# Minibinder substitutions against a bacterial methyltransferase domain-containing protein

Target sequence: MSAQTPQQIVEGQRQDWNRVAGGWEKWDRFFDEQMAFLNHRLVADARLRSGMRVLDLGSGTGYPALLGAQTVGPNGSVIGLDLAEQMLAVARRKATALGLANVTFRTGDVTALPFDTNSFDAVTSRFCLMFLPEIPRAAAEIVRVLMPGSWVAAAIWSAPEKNPSIGLSMEAIKKVVELPPPDPTAPGIFRLAKPGDLAGMLQQAGLVDVTDQEFLAEWSYASADEYYTSLLEIAAPIQNLMATLSANHIQEVRRLITQAAIPFQRGNRITFPIAIRMVAARKPL

Starting binder: MLELVLRALRRLLRLAERVLEEFLRRKGIPRSDADITVQIRYYPFDEEADDEDSFSISIFVYVDYEDDFYFLWLRRRHGRVQIWVR

Backbone model:
């Protein structure tokens, strides 16, 4: 088994995120409605105020960057970075629809930021840092571009057992095909799930006043079939694995996923708990 | 239809006011000294349906006081109300 270089990992992720951008656009209102608290919490934890210059890392389809632009107002600005141009195309359409002129979306590599030292009054990042092949390099770049005294706020997923809507799919696939043992140091949705991992990396990079807090929320789907469909449309890793399966194995995975969702039925809906780690830190004076 | 949404919104707004008042009291923040912004988001799930399960309403309250910034979120969704306070 050949190990991938960081550059190979980044290129694969760029292709994957571009491929699922249409699904994320389709499900945009669904996620906005259910995840809006997270965007608002990131804005608060990063201390966004009127007039600030903000950098949003891994902007995807535009959050929290769009909320950041609304928060800092016309005298402030937001730059949103993502690897995937197709994700940023969605974000730009949303900015236009909202009438926001103070946000710019650019492709870029979070581990090598194309900005000067001390350029931003705040950094936000929602579900990005756990996918980076070299998280300490990204942490060093965040420190470099922040003004002294300024904050970074990041959201990452907690453990898979606290996020069954994400973890059930992998458990179902494991019952159908053999998967390699997990590498806890490889990029992935749960890479930073251990309490203190990201906080420790930010502290090691020189940030202070570091906080790490778990927040509990819920995701609700109209049915187990809606849940399954959303996974196939938004989750590139699931798409990649399903593409290697026979039609019989695909049918079995679908059955297992939808069956595993049933215990989460509440009334006529499927409601999953979710757990997110909110990490914030400050660049010293 | 419209009446259902307006009734749900009025209930949620009354709750938001109570939650904000208690939050300000616990933090020792005089309301007159805080810059308070309220945003309301309405999410229809099925525009042809005419029941309380066909939409969601969220109220976001930002409290800007001196060097502190606080956030409250109230959501009515599927017959349930949830509250988050930072």
């Amino acid at each position: 088994m050949s190990a991938q270089t960081p550059q190979q990992i980044v290129e694969g992720q760029r292709q994957d995120w571009n491929r699922v951008a249409g699904g994320w656009e389709k499900w945009d209102r669904f996620f906005d409605e259910q995840m809006a608290f997270l965007n608002h919490r990131l804005v608060a934890d990063a201390r966004l105020r009127s007039g600030m210059r903000v950098l949003d890392l891994g902007s995807g389809t535009g959050y929290p960057a769009l909320l950041g632009a609304q928060t800092v107002g016309p005298n402030g600005s937001v730059i949103g970075l993502d690897l995937a141009e197709q994700m940023l195309a969605v974000a730009r359409r949303k900015a236009t629809a909202l009438g926001l002129a103070n946000v710019t979306f650019r492709t870029g590599d979070v581990t090598a930021l194309p900005f000067d030292t001390n350029s931003f009054d705040a950094v936000t990042s929602r579900f990005c840092l756990m996918f980076l092949p070299e998280i300490p390099r990204a942490a060093a770049e965040i420190v470099r571009v922040l003004m002294p005294g300024s904050w970074v706020a990041a959201a990452i997923w907690s453990a898979p057992e606290k996020n069954p809507s994400i973890g059930l799919s992998m458990e179902a696939i494991k019952k159908v095909v053999e998967l390699p043992p997990p590498d806890p140091t490889a990029p992935g949705i749960f890479r930073l799930a251990k309490p203190g991992d990201l906080a420790g990396m930010l502290q090691q990079a020189g940030l202070v006043d570091v906080t790490d807090q778990e927040f509990l929320a819920e995701w609700s789907y109209a049915s187990a079939d809606e849940y399954y469909t959303s996974l196939l449309e938004i989750a590139a890793p699931i798409q990649n694995l399903m593409a290697t399966l026979s039609a019989n194995h695909i049918q079995e995975v679908r059955r297992l996923i939808t069956q595993a969702a049933i215990p989460f039925q509440r009334g006529n809906r499927i409601t999953f708990p979710i757990a997110i780690r909110m990490v914030a830190a400050r660049k010293p004076l | 239809m419209l009446e259902l949404v307006l009734r749900a919104l009025r209930r949620l707004l009354r709750l938001a006011e109570r939650v904000l008042e208690e939050f300000l009291r616990r933090k020792g923040i005089p309301r007159s000294d805080a810059d308070i912004t309220v945003q309301i988001r309405y999410y229809p799930f099925d525009e042809e349906a005419d029941d309380e399960d066909s939409f969601s309403i969220s109220i976001f309250v930002y409290v800007d006081y001196e060097d502190d910034f606080y956030f409250l979120w109230l959501r009515r969704r599927h017959g349930r109300v949830q509250i988050w306070v930072r």

All structures and outcomes here are computed rather than measured, with each effect drawn from a comparison of predicted interfaces.

## F71L

Binder Phe71, in strand 3, rests against the target's helical residues Phe37 and His40. Against the running best, here the starting binder, F71L likely wins on binding and is carried forward. Leu71 touches target His40 and Arg41, while the binder's own Arg41 loses a salt bridge to target Asp32. A smaller, branched side chain may fit this helix surface better than a ring.

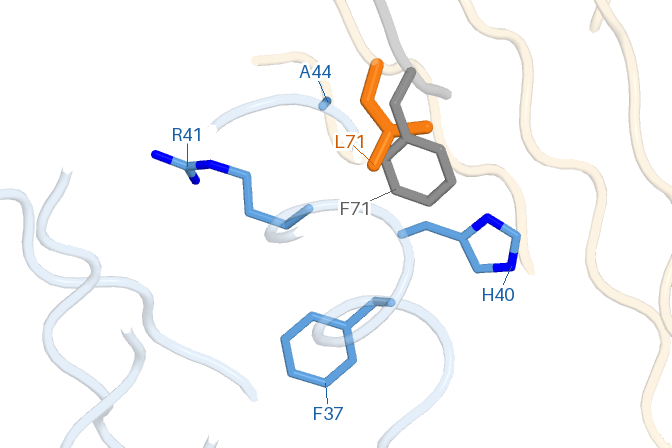
F71L (old side chain gray, new orange) with target Phe37, His40, Arg41 and Ala44 (blue). Dashes in these pictures mark polar contacts in a single prediction; the text follows the consensus of the predictions, so the two can differ.

## E47V, D68S and R77M

The binder's loop residue Glu47 forms a salt bridge with target Arg29. In strand 3, Asp68 grazes target Arg49, while Arg77 pairs with target Glu33 and hydrogen-bonds to Gln34. After E47V, D68S and R77M, the binder is expected to lose affinity relative to the running best. Val47 and Ser68 make no lasting contact, and Met77 only brushes Glu33. The lost charge pairs are a plausible cause, though no substitution is isolated.

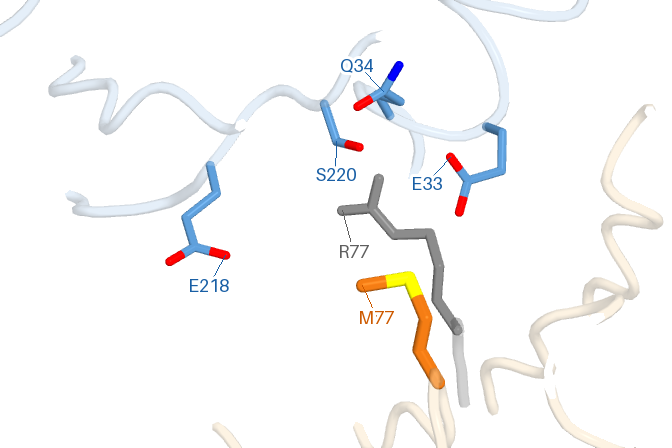
R77M with target Glu33, Gln34, Glu218 and Ser220.

## Y62S, D68E and L71Y

Binder Tyr62, in strand 2, hydrogen-bonds to target His40 and covers Val43 and Ala44. Binder Asp68 skims target Arg49, and Leu71 meets target His40 and Arg41. What Y62S, D68E and L71Y produce is weaker predicted binding than the running best. The mutant cannot be placed reliably on the target, so contacts offer no explanation.

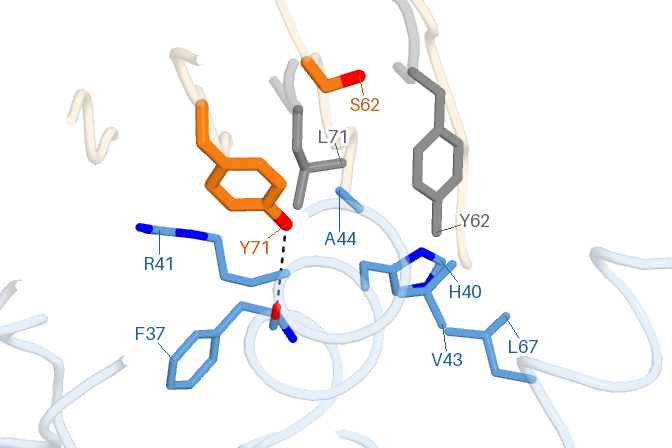
L71Y and Y62S with target Phe37, His40, Arg41, Val43, Ala44 and Leu67.

## S58Q

Binder Ser58, in strand 2, has no consistent contact with the target. With S58Q, predicted binding improves on the running best, and the substitution is kept. Gln58 hydrogen-bonds to both the side chain and backbone of target Glu33, probably spanning a gap that serine is too short to cross.

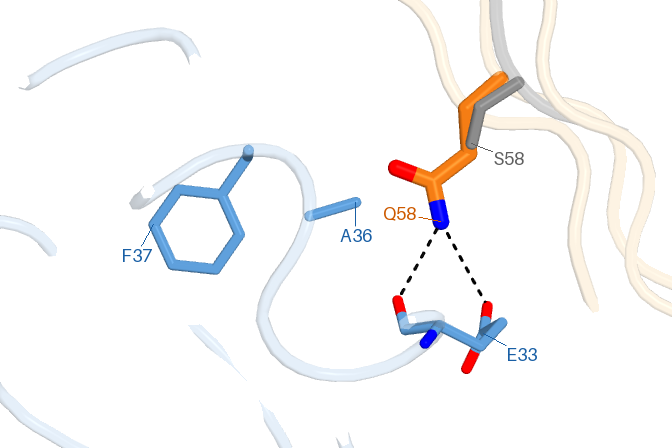
S58Q with target Glu33, Ala36 and Phe37.

## H78A

His78, in a binder loop, leans on target Arg269. The binder with H78A is predicted to match the running best, which keeps His78. Ala78 gives up the contact, suggesting that it contributes little.

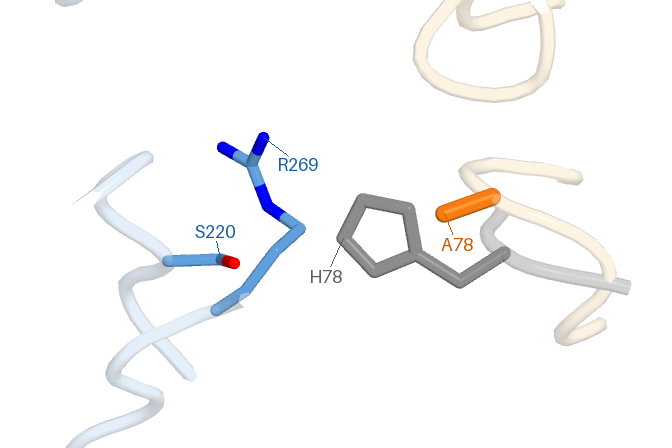
H78A with target Ser220 and Arg269.

## F69M

Binder Phe69, in strand 3, lies against target Ala44 and Arg47, where a helix gives way to a loop. Modelled binding after F69M improves greatly, and this mutant becomes the running best. Met69 touches target Ala44 and Arg49. Its flexible, nonpolar chain may follow this surface more closely than a rigid ring can.

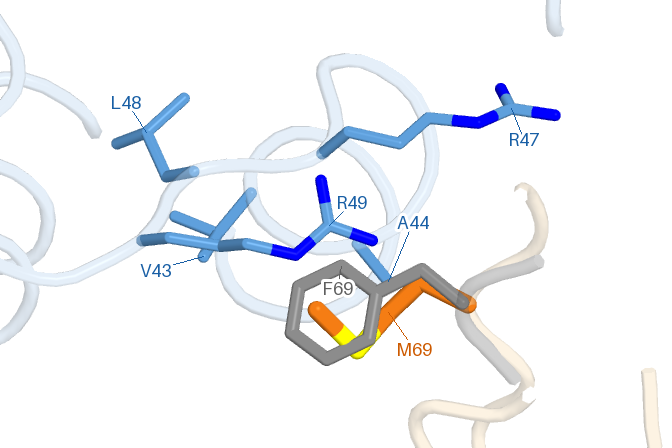
F69M with target Val43, Ala44, Arg47, Leu48 and Arg49.

## F60M, Y62V and R86Y

In binder strand 2, Phe60 covers target Ala36, Phe37 and His40, while Tyr62 engages His40, Val43 and Ala44. Arg86, in strand 4, pairs with target Asp45 and sits against the like-charged target Arg41. Against the running best, this mutant likely loses heavily on binding.

Met60 misses Phe37, Val62 makes no stable contact, and Tyr86 touches target Arg41 and Phe215. Elsewhere, binder Trp73 loses Phe215 and binder Tyr43 gains a hydrogen bond to target Asp32. Stripping aromatic cover from the helix may explain the loss, but the three effects cannot be separated.

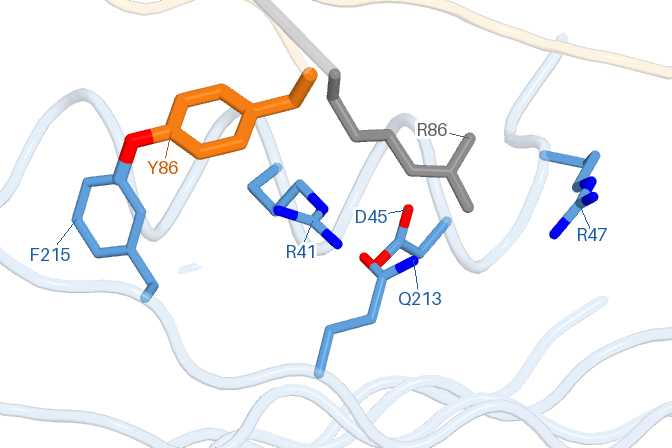
R86Y with target Arg41, Asp45, Arg47, Gln213 and Phe215.

## R86D

Binder Arg86 has both an attraction to target Asp45 and a potential repulsion from target Arg41. After R86D, the binder is expected to show parity in affinity with the running best, so Arg86 stays. Asp86 forms a salt bridge with target Arg41, and binder Arg77 gains a hydrogen bond to the backbone of target Glu218. One charge pair seems to stand in for the other.

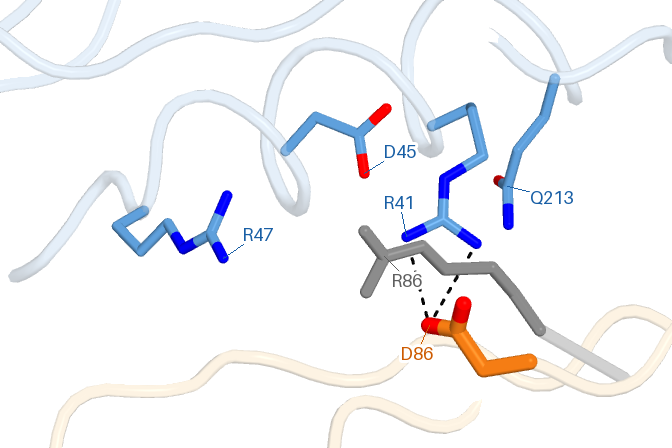
R86D with target Arg41, Asp45, Arg47 and Gln213.

## F45L

Phe45, in a binder loop, presses against target Glu33. What F45L produces is essentially unaltered predicted binding, and the running best stands. Leu45 holds the same contact, and binder Pro44 now meets target Arg29. The ring appears unnecessary here.

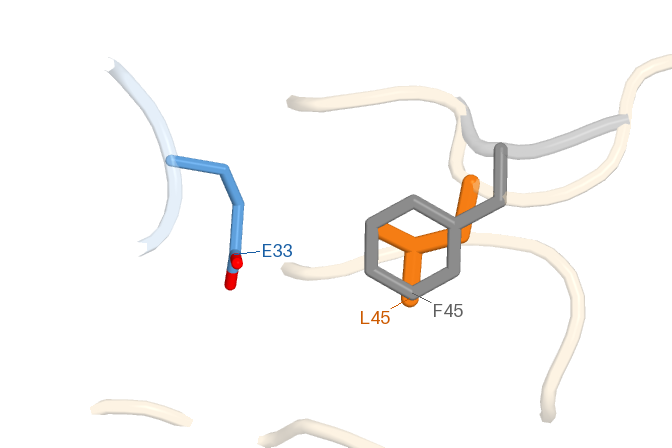
F45L with target Glu33.

## S56Y

Binder Ser56, in strand 2, sits against target Glu33 and hydrogen-bonds to it. With S56Y, computed binding deteriorates relative to the running best. Tyr56 still touches Glu33, but without the hydrogen bond. Binder Tyr43 and Phe45 lose their packing against target Asp32 and Glu33, respectively, and His78 loses a hydrogen bond to target Arg269. The bulky ring probably crowds a spot suited to a small polar group.

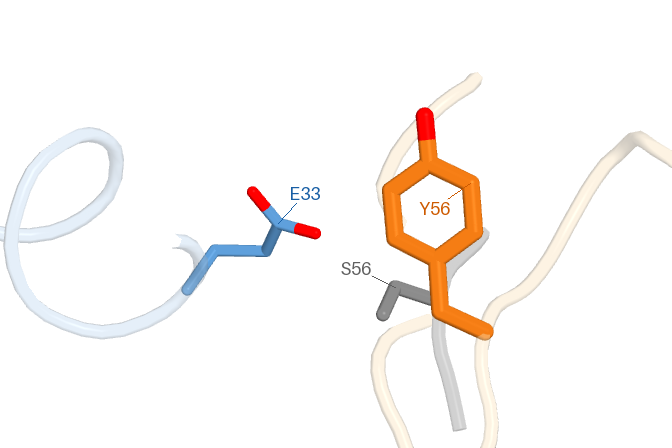
S56Y with target Glu33.

## R86L

Binder Arg86 contacts target Arg41 and Asp45. The binder with R86L is predicted to match the running best and is not carried forward. Leu86 lies against target Arg41 and Phe215 with no salt bridge. Since positive, negative and nonpolar side chains fare alike, this position seems tolerant.

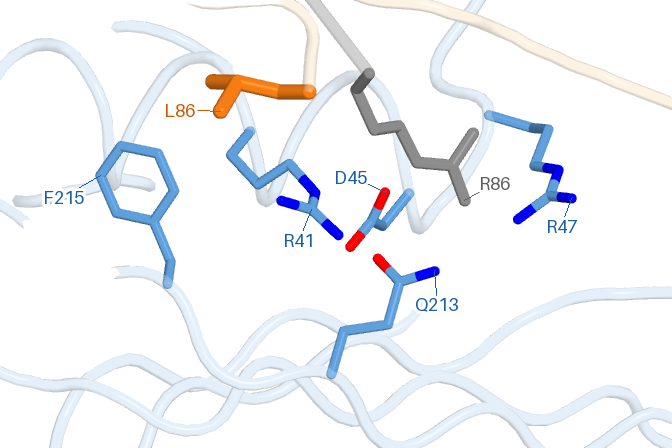
R86L with target Arg41, Asp45, Arg47, Gln213 and Phe215.

## Q82H

Binder Gln82, in strand 4, just reaches target Glu218. Modelled binding after Q82H remains comparable, leaving the running best unchanged. His82 has no persistent contact, and there was probably little to lose.

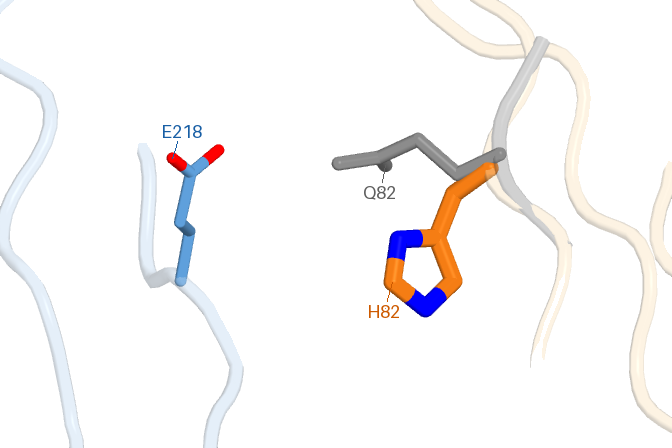
Q82H with target Glu218.

## D67L

Asp67, in a binder loop, makes only glancing contact with target Arg47. Against the running best, D67L likely loses on binding by a wide margin. No dependable bound arrangement emerges, and so faint a contact does not explain the size of the loss. The negative charge may help near target Arg47 and Arg49, or aspartate may support the binder's turn.

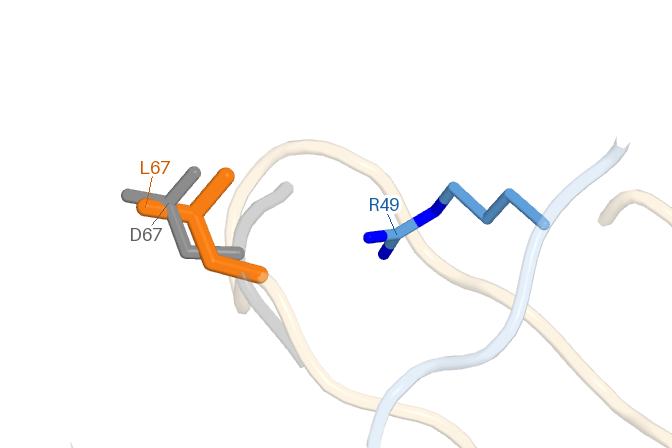
D67L, laid onto the earlier design's pose, with target Arg49.

## Q58F

Binder Gln58 hydrogen-bonds to target Glu33. After Q58F, expected affinity is on a par with the running best, which retains Gln58. Phe58 rests on target Glu33 and Ala36, while binder Tyr43 gains a hydrogen bond to target Asp32 and contact with Ala36. Reaching the helix seems to matter more at this position than whether the contact is polar.

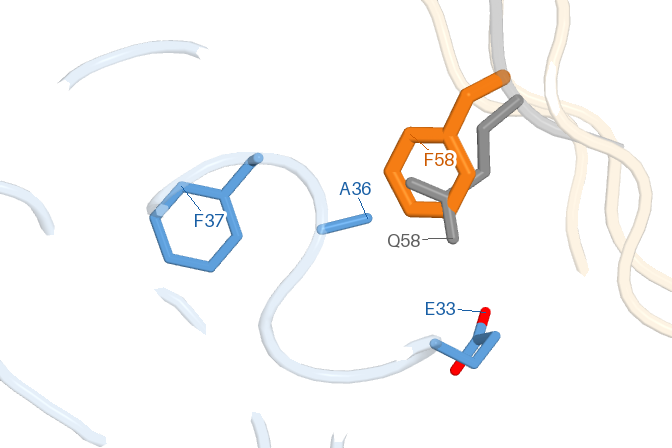
Q58F with target Glu33, Ala36 and Phe37.

## R41Y, H78F and W84N

The binder's Arg41, in strand 1, lightly touches target His40, Leu67 and Gln70. Its loop residue His78 hydrogen-bonds to target Arg269, and its Trp84, in strand 4, lies on target Phe215. What R41Y, H78F and W84N produce is tighter predicted binding than the running best, and all three are kept.

Tyr41 settles against target His40, Phe78 meets target Ser220 and Arg269, and Asn84 still touches Phe215. Binder Arg75 gains a salt bridge to target Glu33, and Arg77 a hydrogen bond to the backbone of target Glu218. The added packing and polar contacts may both help, but no single substitution can be credited.

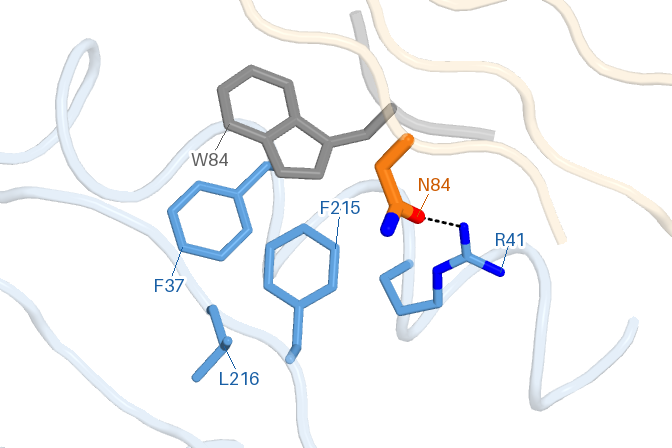
W84N with target Phe37, Arg41, Phe215 and Leu216.

## R41Y, S58Q, F69M, F71L, H78F and W84N together

The best design overall carries these six substitutions and is predicted to bind far better than the start, with a confidently modelled interface.

Final binder: MLELVLRALRRLLRLAERVLEEFLRRKGIPRSDADITVQIYYYPFDEEADDEDSFSIQIFVYVDYEDDMYLLWLRRRFGRVQINVR

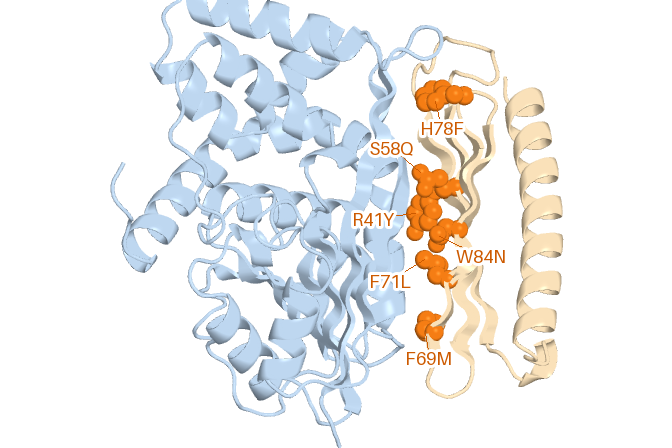
The final complex, with the target pale blue, the binder pale orange and side chains that differ from the start as orange spheres.

The predictions favor a binder sheet that lays nonpolar side chains along the target helix from Ala36 to Ala44. On the binder, that means aromatics at 60, 62 and 73, but leucine at 71 and especially methionine at 69 in preference to phenylalanine. Tyr41, Phe78 and Asn84 are supported only as a set.

Around target Glu33, the predictions favor a small hydrogen-bonding residue at binder position 56, a longer side chain such as glutamine or phenylalanine at 58, and arginines at 75 and 77. Near target Arg47 and Arg49, they favor keeping the binder's acidic stretch, particularly Asp67. Binder positions 45, 82 and 86 tolerate the single substitutions tried. The changes to avoid are tyrosine at 56, leucine at 67, and combinations that remove the rings at 60 and 62 or the charges at 47 and 77.